Nanobody mutations against the DjlA N-terminal domain

The nanobody covered a largely helical face of a co-chaperone DjlA N-terminal domain-containing protein. There, nonpolar side chains lay between two polar loops and a helix rich in arginine and glutamate. Every structure and binding outcome here was predicted by a computer model that rated the interface, and none was measured.

Target sequence: MLETSPMSPQDALVAVMVACSASDQNMRTAELVAITRMVNHMPIFGNYDPDRIQRVSRTVFDLFEEEDGLDALFGLIREALPEHLYETAYALACDVVTADGRHSQVELRMLEEVREELKIDRLHAAAIEWGARVRHMVV

Starting nanobody: EVKLVESGGGLVQPGGSLRLSCAASGSTRRFFDMGWYRQTPGKQRDLVADILGSGFARYGDSVKGRFTISRDNTKNTVYLQMNSLKPEDTAVYYCYGALLRSGDYWGQGTQVTVSS

Residues are numbered sequentially along each chain, not by an antibody scheme. Each step mutated the working design, meaning the best nanobody so far, and was compared with it.

Step 1. A98Y enlarged a CDR3 alanine that only grazed the target's Val106. The variant was a better predicted binder and became the working design. Tyr98 rested against Val106, while the binder's Arg30 and Arg101 gained hydrogen bonds to the target backbone at Glu67 and Ala22, respectively. The ring probably filled space that alanine had left empty, although the binder's Phe32 gave up its own contact with Val106.

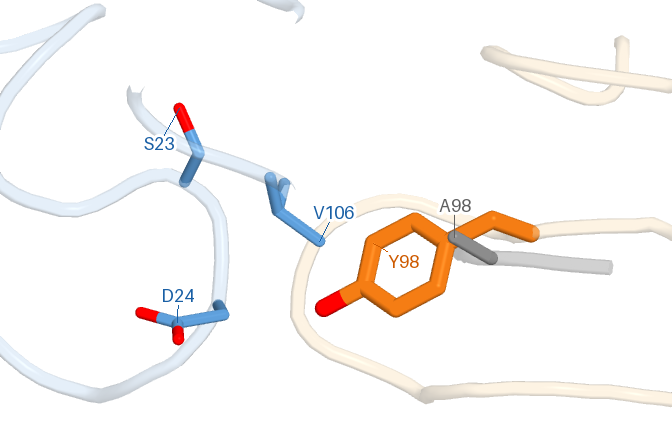
A98Y beside target Ser23, Asp24 and Val106, with the old side chain gray, the new one orange and target residues blue. Dashes in these pictures mark polar contacts in a single prediction; the description keeps to bonds found in a majority of the models.

Step 2. F56N+L100R+R101V changed two loops. In CDR2, Phe56 had lain against target Glu112 and Glu116. In CDR3, Leu100 had touched Ser23, Phe64, Leu70 and Met110, while Arg101 had hydrogen-bonded to the Ala22 and Ser23 backbone and leaned on Phe61 and Phe64. Computed binding fell steeply, and the set was dropped. No reliable pose emerged, so blame could not be assigned among the three.

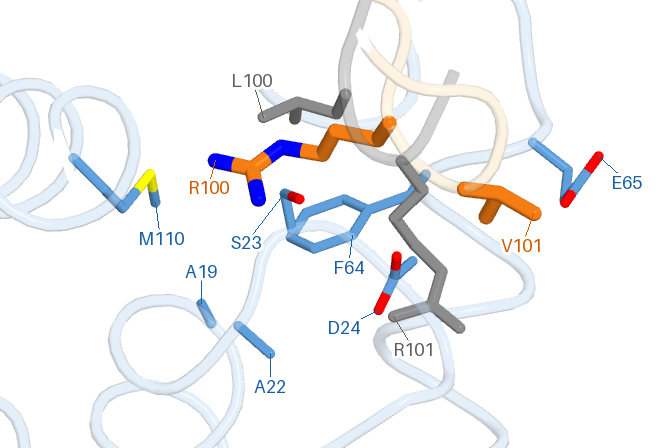
R101V and L100R near target Ala22, Ser23, Phe64 and Met110.

Step 3. R29I replaced a CDR1 arginine that lay along target Glu65, formed a salt bridge with it and hydrogen-bonded to the Phe64 backbone. The variant was expected to be a much weaker binder and was discarded. The model could not place it with confidence. A short, branched side chain presumably lacked the reach and polar tip suited to this acidic edge.

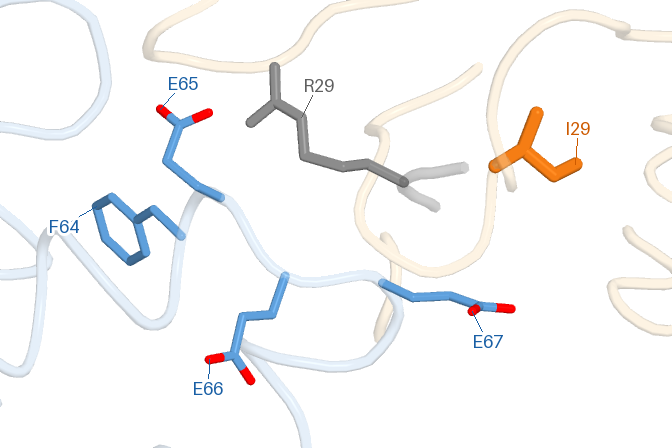
R29I laid onto the earlier design's pose, near target Phe64, Glu65, Glu66 and Glu67.

Step 4. I51S+L52V shortened two CDR2 residues. Ile51 had scarcely met target Arg109, whereas Leu52 had sat against Arg109 and Glu113. The pair was predicted to be strongly deleterious and was not kept. No dependable complex was obtained. Valine may have been too short to cover those target side chains, or serine may have undermined the loop's support.

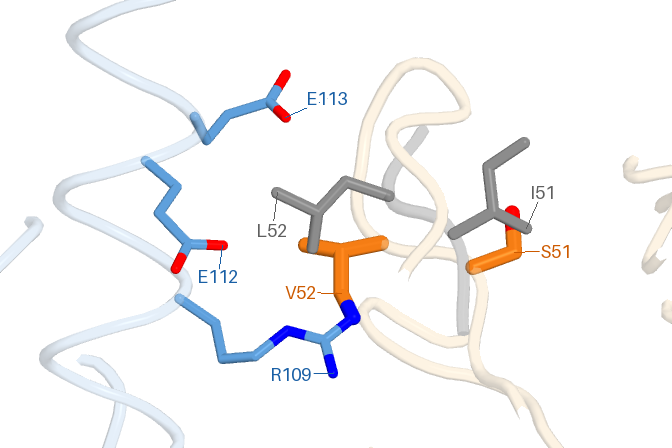
L52V and I51S near target Arg109, Glu112 and Glu113.

Step 5. L100R alone changed the leucine nestled among target Ser23, Phe64, Leu70 and Met110. It was far inferior by the score, so leucine stayed. The variant had no convincing pose, probably because a long, charged side chain was costly to bury in this mostly nonpolar hollow. This mutation would have been enough to account for step 2.

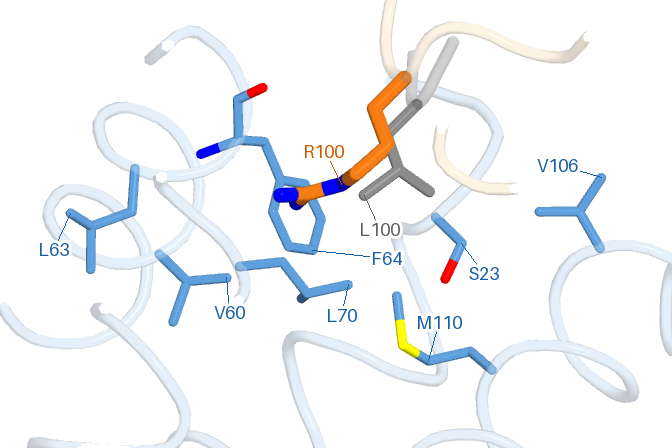
L100R laid onto the earlier design's pose, among target Ser23, Phe64, Leu70 and Met110.

Step 6. D33S+R101G altered CDR1's Asp33, which formed a salt bridge with target Arg109, and Arg101, which contacted Ala22, Ser23, Phe61 and Phe64. The combination was predicted to be roughly neutral, and the working design stood. Ser33 had no persistent partner, and Gly101 only brushed target Asp24 and Gln25. Neither original side chain seemed essential, although opposing effects could have cancelled.

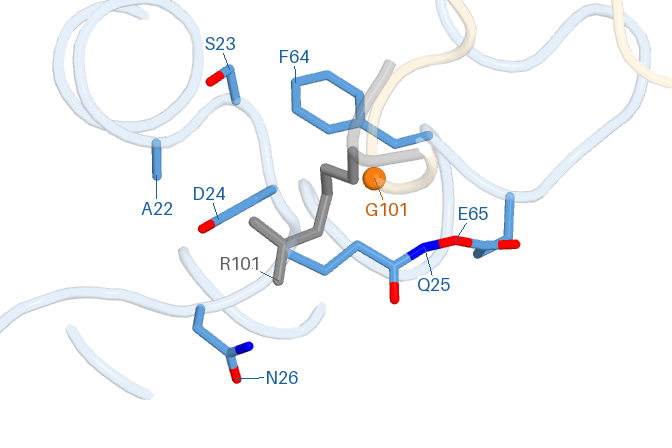
R101G near target Ala22, Ser23, Asp24, Gln25 and Phe64.

Step 7. G53P put proline in place of a CDR2 glycine that hardly reached target Glu113. Computed binding went up, and the mutation was carried forward. Pro53 pressed against Glu113, and the binder's neighboring Ser54 gained contact with Glu116. The ring likely added contact surface while stiffening the loop in a shape that suited the helix.

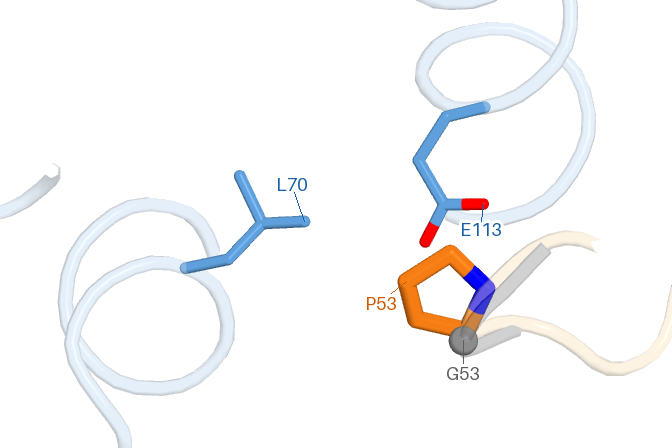
G53P beside target Leu70 and Glu113.

Step 8. T28N+L52N+R58Y altered Thr28 in CDR1, which skimmed target Glu67; Leu52, which covered Arg109, Glu112 and Glu113; and Arg58 in CDR2, which lay against Arg109 despite their like charges. This was a far poorer predicted binder and was set aside. It docked differently: Asn52 hydrogen-bonded to target Asp62, Tyr58 met target Asp49, Asp51, Arg52 and Arg55, and Asn28 held no lasting contact. Losing the leucine may have unseated the original pose, but it was not tested alone.

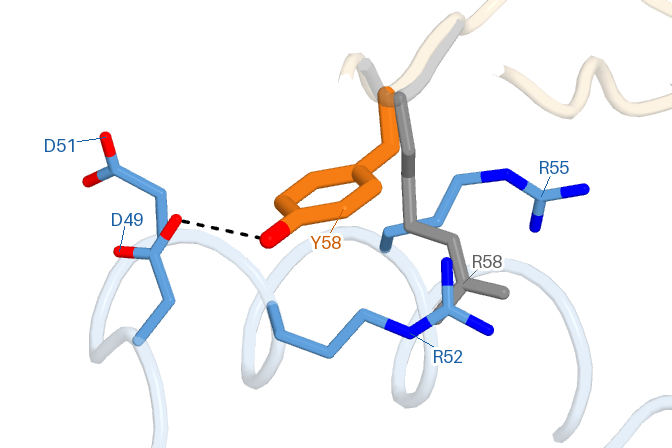
R58Y near target Asp49, Asp51, Arg52 and Arg55, with the old binder laid onto the new pose.

Step 9. F56Y+R101M changed Phe56, which rested on target Glu112 and Glu116, and Arg101, which bonded to the Ala22 and Ser23 backbone and touched Gln25, Phe61 and Phe64. The pair was predicted to be beneficial and entered the working design. Tyr56 kept both contacts and added a hydrogen bond to target Arg115. Met101 lay across Gln25, Phe61, Phe64 and Glu65, while the binder's Arg29 lost its salt bridge to Glu65. The new hydroxyl, methionine's fit against the aromatic rings, or both could have supplied the gain.

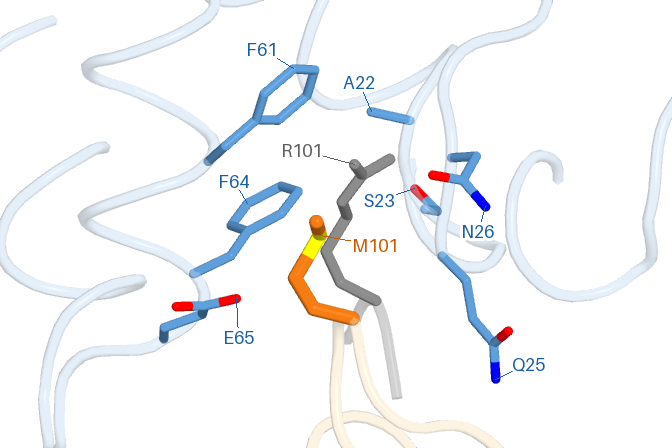
R101M near target Gln25, Phe61, Phe64 and Glu65.

Step 10. R30K exchanged a CDR1 arginine that had salt bridges to target Asp68 and Asp71 and a backbone hydrogen bond with Glu67. Computed binding stayed about level, and arginine was retained. Lys30 kept only the Asp68 bridge, suggesting that the other interactions contributed little.

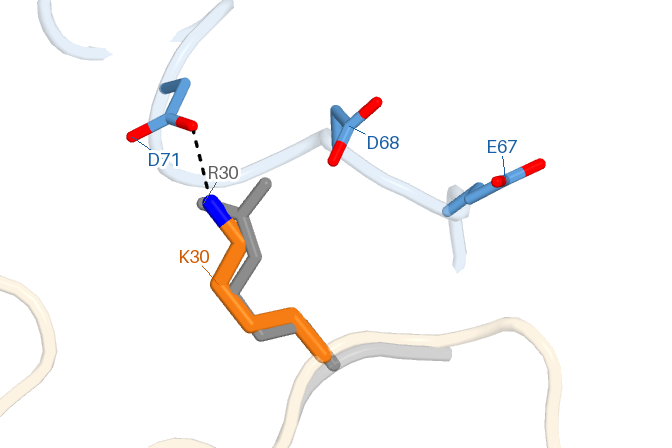
R30K beside target Glu67, Asp68 and Asp71.

Step 11. T28I+Y56N replaced Thr28, at the fringe of target Glu67, and Tyr56, which spanned Glu112 and Glu116 and bonded to Arg115. The result was expected to be a weaker binder and was not adopted. Ile28 remained as peripheral as threonine. Asn56 offered just a hydrogen bond to Glu112, and the binder's Met101 lost contact with Gln25. Removing the ring from the helix surface was the likelier cause.

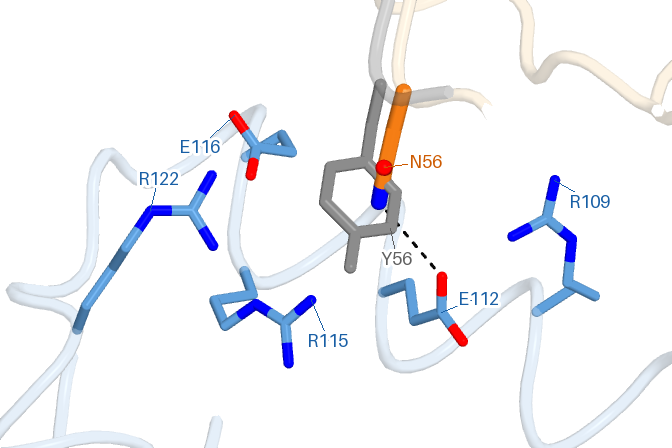
Y56N near target Glu112, Arg115 and Glu116.

Step 12. R58Y+Y98Q+S102Q changed Arg58, next to target Arg109; Tyr98, which touched Val106 and bonded to the Ser23 backbone; and CDR3's Ser102, whose backbone bonded to Gln25. The variant was inferior by the score and went no further. Tyr58 contacted Arg109 and hydrogen-bonded to Glu112, and the binder's Asp33 gained a bond to target Gln105. Gln98 kept only Val106, Gln102 had no stable partner, and the binder's Tyr56 and Arg30 lost contacts with Glu112 and Glu67, respectively. These losses apparently outweighed any relief from separating the two arginines.

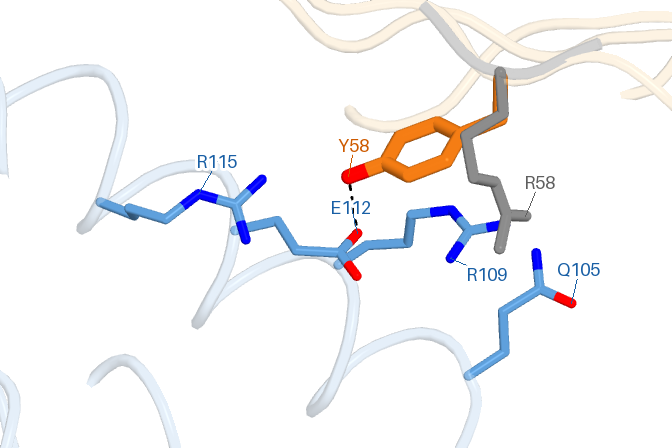
R58Y near target Gln105, Arg109, Glu112 and Arg115.

Step 13. R29Y substituted a ring for the arginine that by then simply lay along target Glu65. Computed binding dropped sharply, and Arg29 remained. No trustworthy pose was found, and that single contact did little to explain so large a loss. Together with step 3, it suggested a need for a flexible, positive side chain near the acidic loop, even without a salt bridge.

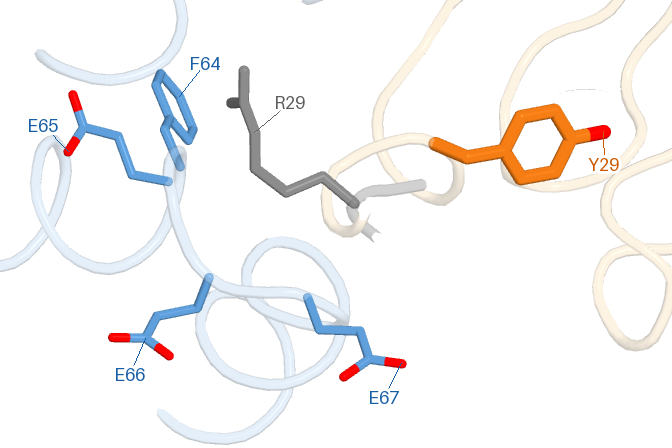
R29Y laid onto the earlier design's pose, near target Phe64, Glu65, Glu66 and Glu67.

Step 14. R30N removed the charge from the residue paired with target Asp68 and Asp71 and backbone-bonded to Glu67. The variant was about equal by the score, leaving the working design unchanged. Asn30 made only glancing contact with Glu67 and Asp68. The salt bridges were probably worth little because water competes well for exposed charges.

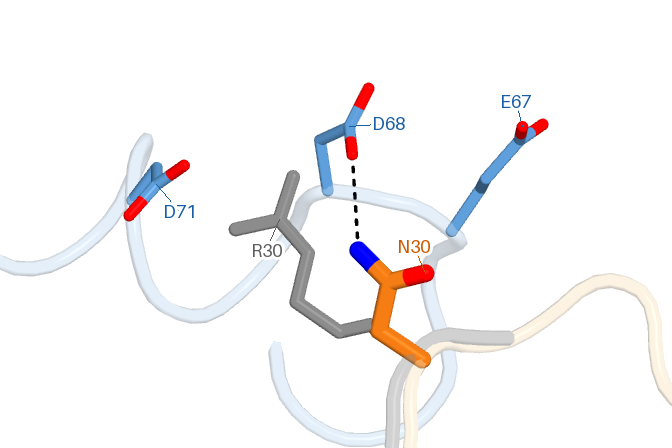
R30N beside target Glu67, Asp68 and Asp71.

Step 15. R29H+R30K+L52S altered Arg29 on target Glu65, Arg30 at Glu67, Asp68 and Asp71, and Leu52 over Arg109, Glu112 and Glu113. It was a much poorer predicted binder and was rejected. His29 touched Glu65 and Glu66 and bonded to the Glu65 backbone, while Lys30 kept both salt bridges. Ser52 reached only Arg109. The binder's Asp33 and Tyr56 gained contacts with Arg109, but Tyr56 lost its Arg115 bond. Since R30K alone had been neutral, suspicion fell on positions 29 and 52.

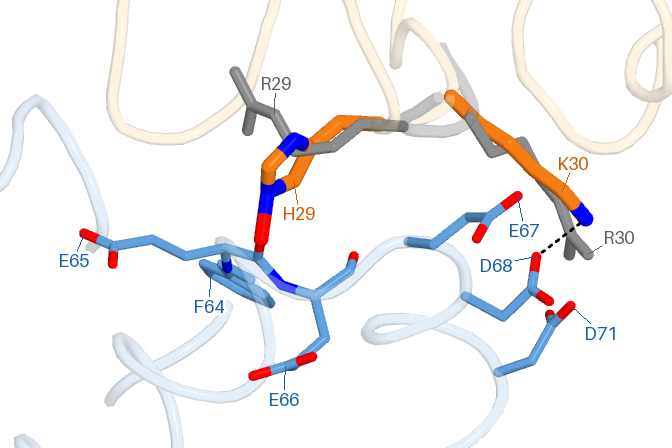
R29H and R30K along target Glu65, Glu66, Glu67, Asp68 and Asp71.

Step 16. T28R+D50A+Y98H changed Thr28, marginally touching target Glu67; CDR2's Asp50, salt-bridged to Arg109; and Tyr98, which contacted Val106 and the Ser23 backbone. The variant was expected to be a stronger binder and became the working design. Arg28 stayed peripheral, Ala50 had no consistent contact, and His98 fitted against target Asp24 and Val106. The binder's Asp33 also lost its bridge to Arg109. Histidine's fit, or a more positive binder facing an acidic surface, may have helped, but no mutation was isolated.

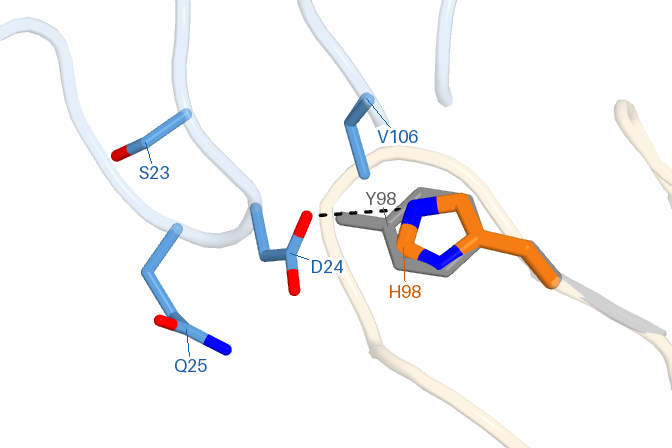
Y98H near target Ser23, Asp24, Gln25 and Val106.

The step 16 variant was the best overall, a far better predicted binder than the start, with a confidently modelled interface. It carried T28R+D50A+G53P+F56Y+A98H+R101M.

Final nanobody: EVKLVESGGGLVQPGGSLRLSCAASGSRRRFFDMGWYRQTPGKQRDLVAAILPSGYARYGDSVKGRFTISRDNTKNTVYLQMNSLKPEDTAVYYCYGHLLMSGDYWGQGTQVTVSS

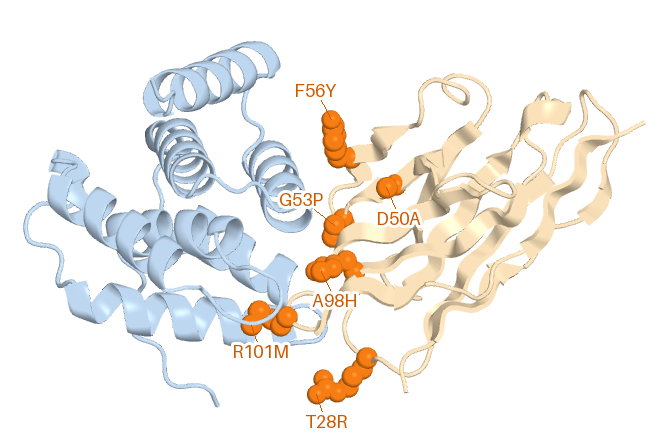
The whole final complex, with the target pale blue, the binder pale orange and side chains that differ from the start shown as orange spheres.

The predictions favored close packing over a full set of salt bridges. At the center, they favored binder Leu100 against target Phe64 and Met110. The binder's Phe32 lay nearby on Leu70, Arg109, Met110 and Glu113, though it was never varied. At the target's acidic edge, arginine was preferred at binder position 29.

Along the target's charged helix, the favored binder residues were Pro53 against Glu113, an aromatic ring at 56 over Glu112 and Glu116, and leucine at 52, whose replacements were only tested in combinations. Position 98 suited a tyrosine or histidine ring against target Val106. Methionine fitted at 101 beside target Phe61 and Phe64, although glycine was tolerated in one pair.

Binder position 30 was permissive, and salt bridges from positions 33 and 50 to target Arg109 appeared dispensable. The predictions argued against burying a charge at 100, replacing Arg29 with a branched or aromatic residue and, less certainly, putting smaller or more polar side chains at 52 or removing the ring at 56.